# Nanobody substitutions against a DUF4325 domain-containing protein

The target was a DUF4325 domain-containing protein from Burkholderiales.

Target sequence: MVNIHIKDLVPSASSYADGEVIFKLISEKVAAGEDVVVSFKEIPATPSAFINSAFVRLLEVTSIQNIQQHLKIVDSTKFINDLIKSRLLFASTRH

Starting nanobody (numbered sequentially, not by an antibody scheme): QVQLQESGGGLVQPGGSLRLSCAASGTMSSIELLGWYRQAPGKERELVASIVRRSSTTLAESVEGRFTISRDNVKNTLYLQMNSLKPEDTAMYYCRDPVRGSWGQGTQVTVSS

Computed backbone of the complex, before any changes:
Amino acid sequence: MVNIHIKDLVPSASSYADGEVIFKLISEKVAAGEDVVVSFKEIPATPSAFINSAFVRLLEVTSIQNIQQHLKIVDSTKFINDLIKSRLLFASTRH
Amino acid sequence: QVQLQESGGGLVQPGGSLRLSCAASGTMSSIELLGWYRQAPGKERELVASIVRRSSTTLAESVEGRFTISRDNVKNTLYLQMNSLKPEDTAMYYCRDPVRGSWGQGTQVTVSS
Repeated sequence: MVNIHIKDLVPSASSYADGEVIFKLISEKVAAGEDVVVSFKEIPATPSAFINSAFVRLLEVTSIQNIQQHLKIVDSTKFINDLIKSRLLFASTRH
Repeated sequence: QVQLQESGGGLVQPGGSLRLSCAASGTMSSIELLGWYRQAPGKERELVASIVRRSSTTLAESVEGRFTISRDNVKNTLYLQMNSLKPEDTAMYYCRDPVRGSWGQGTQVTVSS
């Protein structure tokens, strides 16, 4: 299990580049079935660019089922949770 | 355990440049993510730049275009190249593995005329 606090790893959760740092840290771990916990503590809002590069991009390397089983998002607002879920689900149905 | 030691700080005029170094006591390549942080007097510590492995970097908006983060796994050293320095860059600078590392003593950067 790996615990990641976004605020400690990127200056803000606001850009594709910020999300790319998160993606490269977590992608191989999630794909290998390792549990990864990502905390949005102290991040009240995030744009879809960050969500797309950090999390939706995981579909390039693993399945939606593997992501749902091994990626846990914590300390996030309901809006952020719903945004992540909807973007992942939408992307997984489009290929 | 890998310990990180900051160096390269100093007094510099506005517009000047400094290169900070962060030497590892062990194998730095086992550390996937490294960051440079700073704390100005009376302010909270803030992340300035981070690098995943050797390729993916991100920078705080306030230093974008002026600072560059890089790492050399052969020399076991993380660098922060600081150009076009401003008085607001005055702070104690720290390098850290944010997943496992503790805070070091840091290296002071002072930008004043």

Every structure and binding outcome here was computed rather than measured.

## Step 1: p.Arg54Asp and p.Ser56Thr

Both substitutions lay in the binder's CDR2, whose initial contacts were unknown because the starting design could not be placed reliably. Introducing them was predicted to raise binding, and the variant became the running best. Thr56 rested against target Glu20, Val21 and Lys24 and hydrogen-bonded to the lysine, while Asp54 found no steady partner. Threonine's extra methyl may have improved packing, but the two effects were not separated.

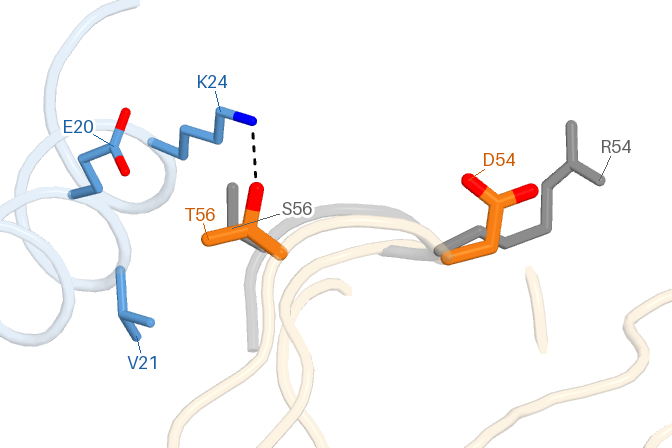
Substitutions p.Arg54Asp and p.Ser56Thr, with old side chains gray, new ones orange, and target Glu20, Val21 and Lys24 blue. In every panel, a dashed line is a polar contact in that particular model; the text goes by what most predictions agree on, which may be fewer bonds.

## Step 2: p.Leu59Tyr

CDR2 Leu59 only grazed target Pro11. When tyrosine was introduced, predicted binding stayed about the same, and the running best was retained. Tyr59 was equally peripheral, which probably explained the tolerance. Binder Arg53 lost its salt bridge to target Glu28 without evident cost.

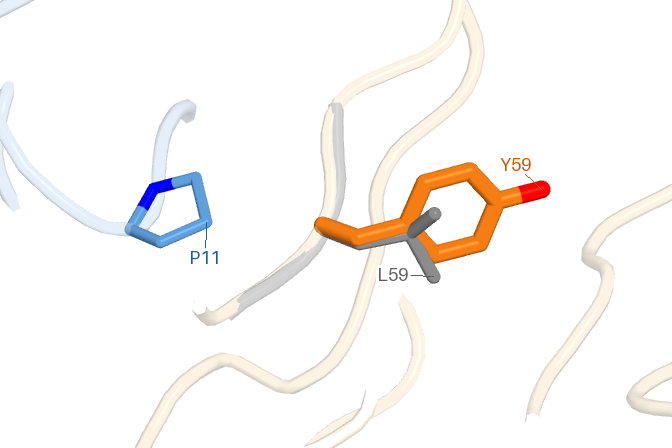
Substitution p.Leu59Tyr beside target Pro11.

## Step 3: p.Ser50Asp and p.Val52Glu

In CDR2, Ser50 hydrogen-bonded to the backbone of target Leu9, and Val52 lay against target Val21 and Lys24. With both substitutions, the complex was predicted to form far less readily, and they were dropped. No reliable binding mode emerged. Burying carboxylates against a largely nonpolar surface was probably costly, though either could have been responsible.

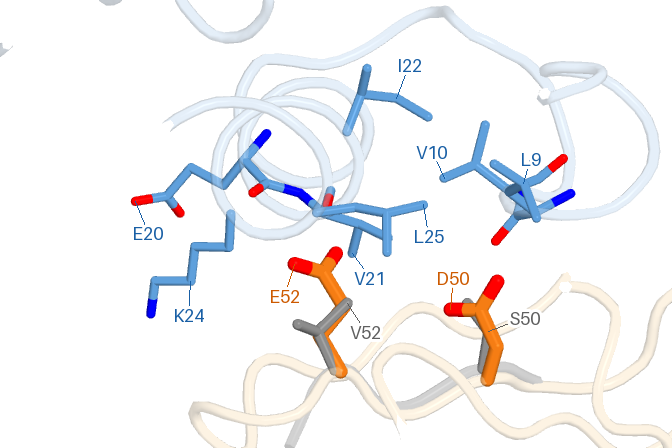
Substitutions p.Ser50Asp and p.Val52Glu laid onto the earlier design's pose, near target Leu9, Val21 and Lys24.

## Step 4: p.Glu32Trp and p.Leu59Tyr

CDR1 Glu32 touched target Leu25 and formed a salt bridge with target Lys29, while binder Leu59 brushed target Pro11. The prediction was that this pair greatly weakened binding, so it was discarded. The binder could not be positioned with confidence. Since Tyr59 alone had been neutral, the likely cause was trading a paired charge for a bulky ring.

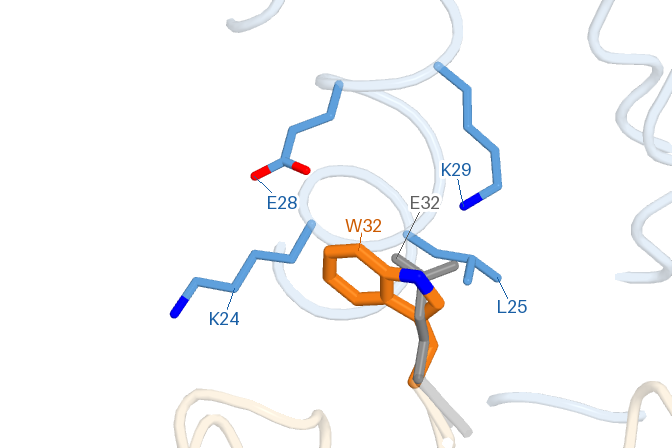
Substitution p.Glu32Trp near target Leu25, Glu28 and Lys29.

## Step 5: p.Thr58Ala and p.Leu59Tyr

CDR2 Thr58 contacted target Val10, Pro11 and Val21 and hydrogen-bonded to target Asp18; neighbouring Leu59 scarcely reached the proline. Introducing both substitutions was predicted to leave binding roughly intact, and neither was kept. Ala58 only skimmed target Pro11, Ala17, Asp18 and Val21, and Tyr59 stayed marginal. Threonine's hydrogen bond therefore seemed dispensable.

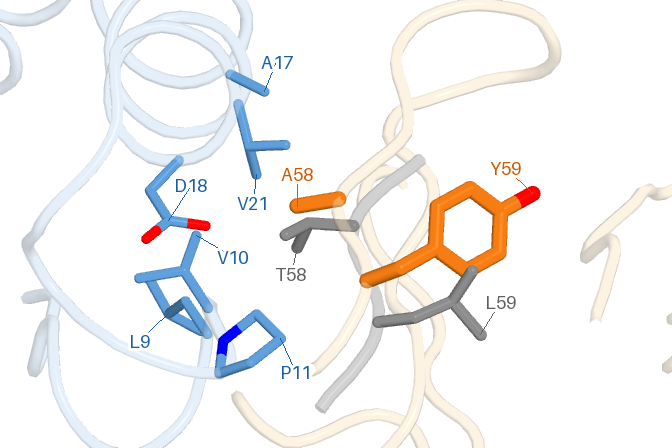
Substitutions p.Thr58Ala and p.Leu59Tyr with target Val10, Pro11, Asp18 and Val21.

## Step 6: p.Ser50Trp

Binder Ser50 made a hydrogen bond to the target's Leu9 backbone. When tryptophan replaced it, predicted binding weakened sharply, and serine stayed. The variant had no dependable placement. Together with step 3, this suggested a tight site suited to a small, uncharged side chain.

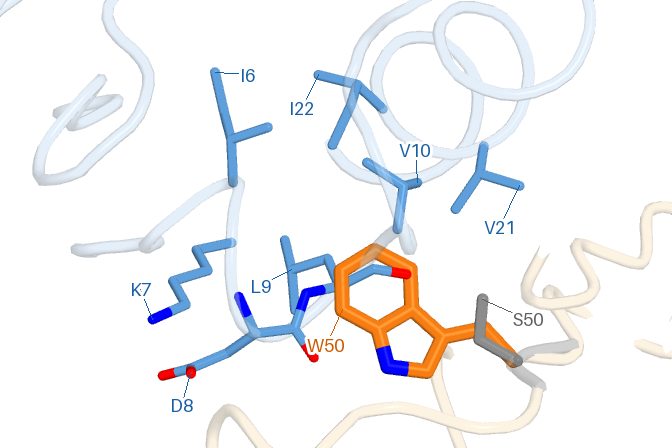
Substitution p.Ser50Trp laid onto the earlier design's pose, near target Asp8, Leu9 and Val10.

## Step 7: p.Thr56Asp

Binder Thr56 sat against target Glu20, Val21 and Lys24, hydrogen-bonding to the last. With aspartate there, the complex was expected to form much less readily, and the running best stood. No convincing pose remained. Although aspartate could in principle pair with the lysine, repulsion from target Glu20 and lost packing may have outweighed that.

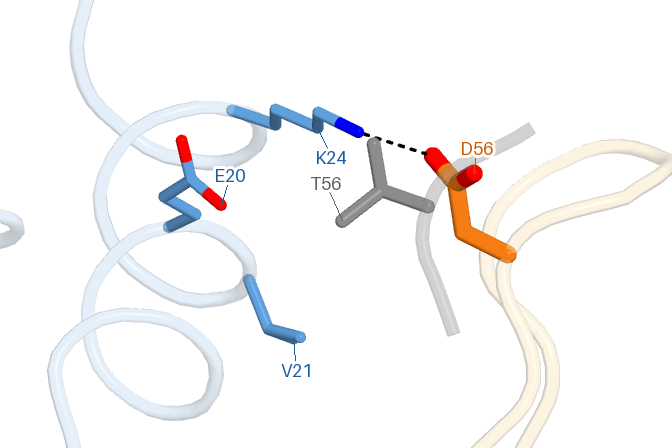
Substitution p.Thr56Asp with target Glu20, Val21 and Lys24.

## Step 8: p.Glu32Lys

This substitution reversed the charge of binder Glu32, which touched target Leu25 and paired with target Lys29. The computed verdict was weaker binding, so glutamate was kept. The binder's position became uncertain. A lysine facing another lysine plausibly turned attraction into repulsion.

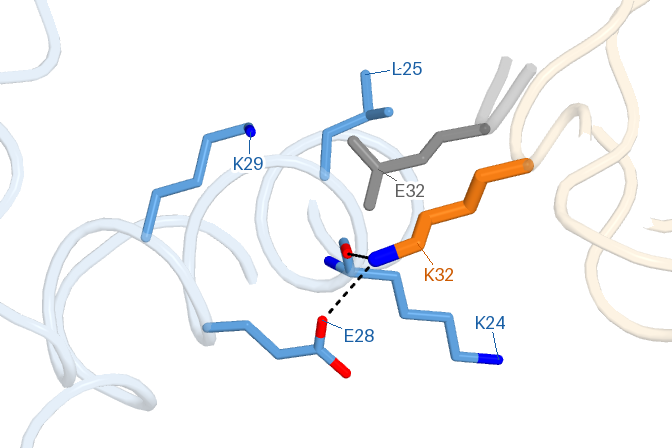
Substitution p.Glu32Lys near target Leu25, Glu28 and Lys29.

## Step 9: p.Val99Ile

CDR3 Val99 had no consistent contact with the target. Introducing isoleucine was predicted to raise binding, and it joined the running best. Ile99 reached target Leu25, suggesting that one extra carbon helped cover nonpolar surface. The gain came even though binder Thr56 lost its hydrogen bond to target Lys24.

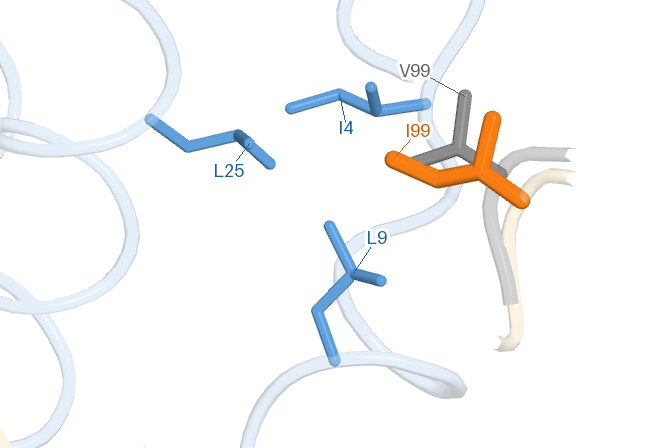
Substitution p.Val99Ile with target Ile4, Leu9 and Leu25.

## Step 10: p.Thr58Gln

Binder Thr58 now contacted target Val10, Pro11, Ala17, Asp18 and Val21, hydrogen-bonding to the aspartate. When glutamine was introduced, predicted binding improved, and it was carried forward.

Gln58 leaned on just Pro11 and Val21 of the target. Elsewhere, binder Tyr37 gained packing against target Asp8, as did binder Asp54 against target Lys24, while binder Glu44 approached the like-charged target Glu42. Binder Glu32, Arg53 and Thr56 lost contacts with target Leu25, the Lys24 backbone and Glu20, respectively. The benefit may thus have come from the whole binder settling differently.

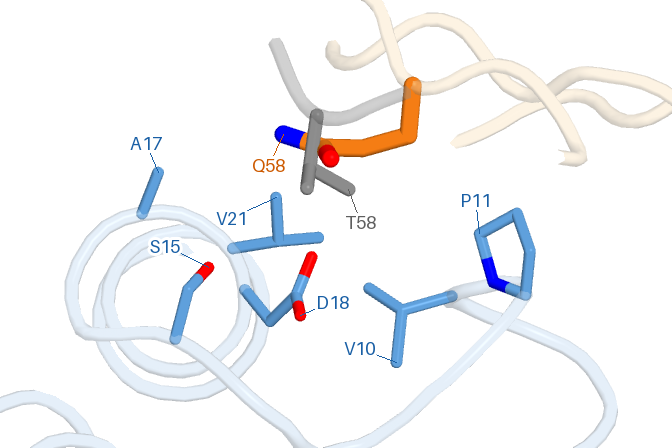
Substitution p.Thr58Gln with target Pro11, Asp18 and Val21.

## Step 11: p.Thr56Val

In the running best, binder Thr56 again hydrogen-bonded to target Lys24. With valine in its place, the complex was predicted to form far less readily, and threonine stayed. No trustworthy arrangement was found. Valine has threonine's shape without its hydroxyl, so polarity probably mattered, although step 9 suggested that this particular hydrogen bond was not the whole explanation.

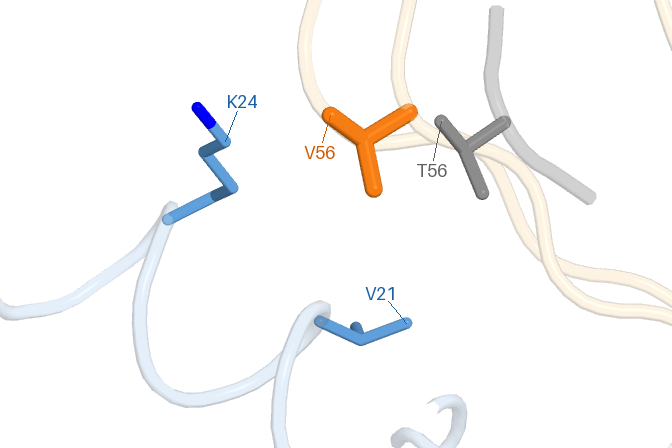
Substitution p.Thr56Val beside target Val21 and Lys24.

## Step 12: p.Ile99Leu

Binder Ile99 by now rested on Ile4, in a target strand. The prediction was that leucine weakened binding, and it was not adopted. Leu99 touched the same residue, so the contacts did not explain the difference.

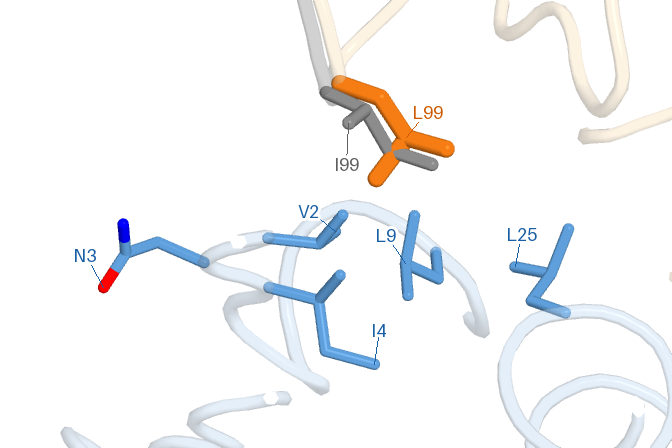
Substitution p.Ile99Leu with target Ile4, Leu9 and Leu25.

## Step 13: p.Glu32Pro and p.Gln58Thr

Binder Glu32 paired with target Lys29, and binder Gln58 lay against target Pro11 and Val21. Introducing both substitutions was predicted to lower binding greatly, and neither was retained.

Pro32 touched target Leu25 but offered no charge, while Thr58 recovered its hydrogen bond to target Asp18. Binder Thr56 and Ile99 gained packing, but binder Asp54 lost its packing and salt bridge with target Lys24. Leaving both target lysines without these acidic partners may have been costly, and proline may also have strained CDR1.

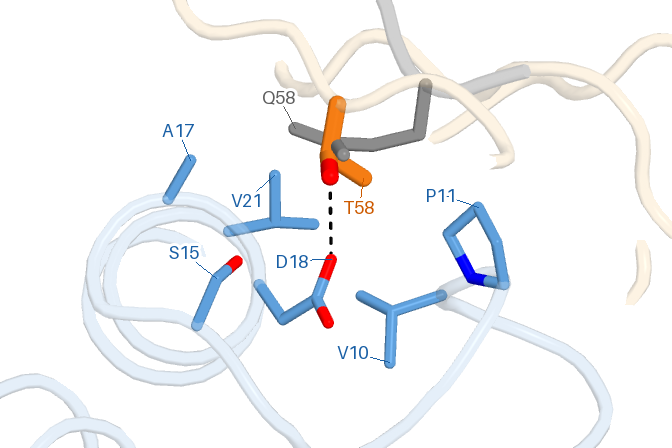
Substitution p.Gln58Thr with target Val10, Pro11, Asp18 and Val21.

## Step 14: p.Leu33Tyr and p.Arg53Lys

CDR1 Leu33 nestled against target Leu9 and Leu25, while CDR2 Arg53 had no lasting partner. When both were replaced, predicted binding weakened, leaving the running best unchanged.

Tyr33 kept those contacts and hydrogen-bonded to the target's Leu9 backbone, as did binder Gln58. Lys53 touched target Lys24 and paired with target Glu28. However, binder Ser50 lost its backbone bond, and framework Leu47 lost its packing against target Leu9 and Pro11. The larger ring may have displaced these contacts, though neither substitution was tested alone.

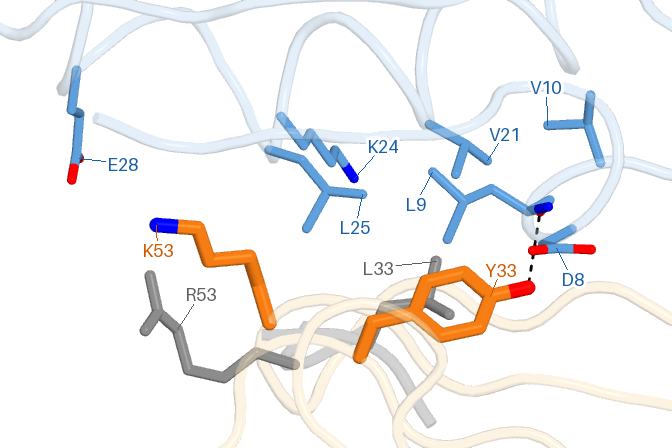
Substitutions p.Leu33Tyr and p.Arg53Lys with target Leu9, Lys24, Leu25 and Glu28.

## Step 15: p.Asp54Trp and p.Thr56Ser

Both binder residues engaged target Lys24, Asp54 through packing and a salt bridge, and Thr56 through a hydrogen bond. After the substitutions, the complex was expected to form much less readily, and they were set aside. The binder had no well-defined position. Tryptophan removed the charge and serine the methyl group, and either loss could have mattered.

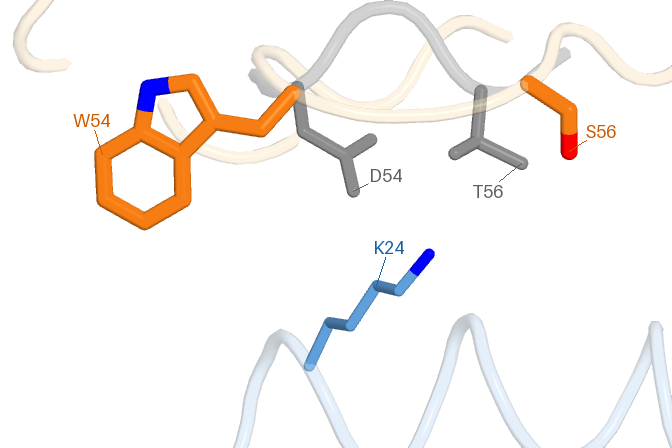
Substitutions p.Asp54Trp and p.Thr56Ser beside target Lys24.

## Step 16: p.Gln58Arg and p.Leu59Tyr

Binder Gln58 contacted target Pro11 and Val21, with binder Leu59 just brushing the proline. The computed result was weaker binding, and the running best stood.

Arg58 kept that packing, reached target Ala17 and formed a salt bridge with target Asp18, while Tyr59 remained peripheral. Meanwhile, binder Asp54 let go of target Lys24, and framework Ala60 left target Pro11. Given tyrosine's earlier neutrality, arginine was the likelier cause, perhaps gaining its salt bridge at the expense of the overall fit.

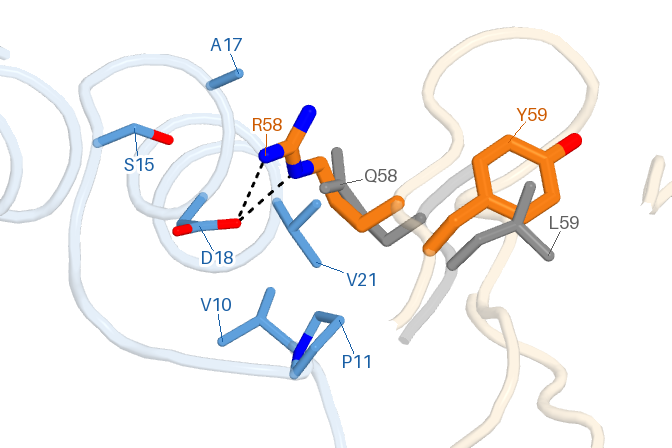
Substitutions p.Gln58Arg and p.Leu59Tyr with target Pro11, Ala17, Asp18 and Val21.

## Step 17: p.Thr57Ala

CDR2 Thr57 made no persistent target contact. Introducing alanine was predicted to lower binding, so threonine remained. Ala57 had no steady partner either, but binder Glu32 exchanged its salt bridge with target Lys29 for packing against target Leu25. The effect was presumably indirect, perhaps through the shape of CDR2.

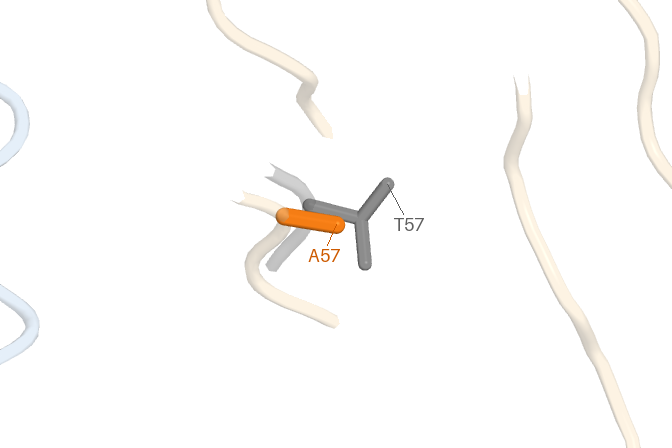
Substitution p.Thr57Ala, with no target residue close enough to draw.

## What the predictions favored

The best design came from step 10 and carried p.Arg54Asp, p.Ser56Thr, p.Thr58Gln and p.Val99Ile. It was predicted to bind far better than the start, with moderate confidence in its interface.

Final sequence: QVQLQESGGGLVQPGGSLRLSCAASGTMSSIELLGWYRQAPGKERELVASIVRDSTTQLAESVEGRFTISRDNVKNTLYLQMNSLKPEDTAMYYCRDPIRGSWGQGTQVTVSS

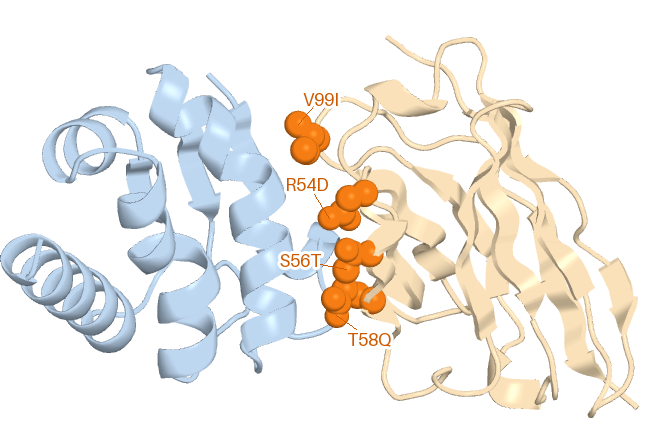
The final complex, with the target pale blue, the binder pale orange and side chains differing from the start as orange spheres.

The predictions favored a binder that covered the target's nonpolar surface with moderately sized side chains. Binder Leu33, Leu47 and Pro98 gathered around target Leu9, while binder Val52 met target Val21 and binder Ala60 met target Pro11. Isoleucine was preferred to valine or leucine at binder position 99, and glutamine to threonine at 58. Binder Tyr37 and the small Ser50 added hydrogen bonds to the target backbone at Asp8 and Leu9.

They also favored acidic or hydroxyl-bearing partners for the target's helical lysines: binder Glu32 for Lys29, and binder Asp54 and Thr56 for Lys24. Binder Thr57 was worth keeping despite its lack of contacts, whereas position 59 tolerated tyrosine.

Disfavored binders replaced Glu32, put tryptophan at 50, placed acids at both 50 and 52, or swapped Thr56 for aspartate or valine. In steps 14 and 16, new salt bridges came with lost contacts elsewhere and weaker predicted binding, so an added interaction was best judged by its effect on the whole interface.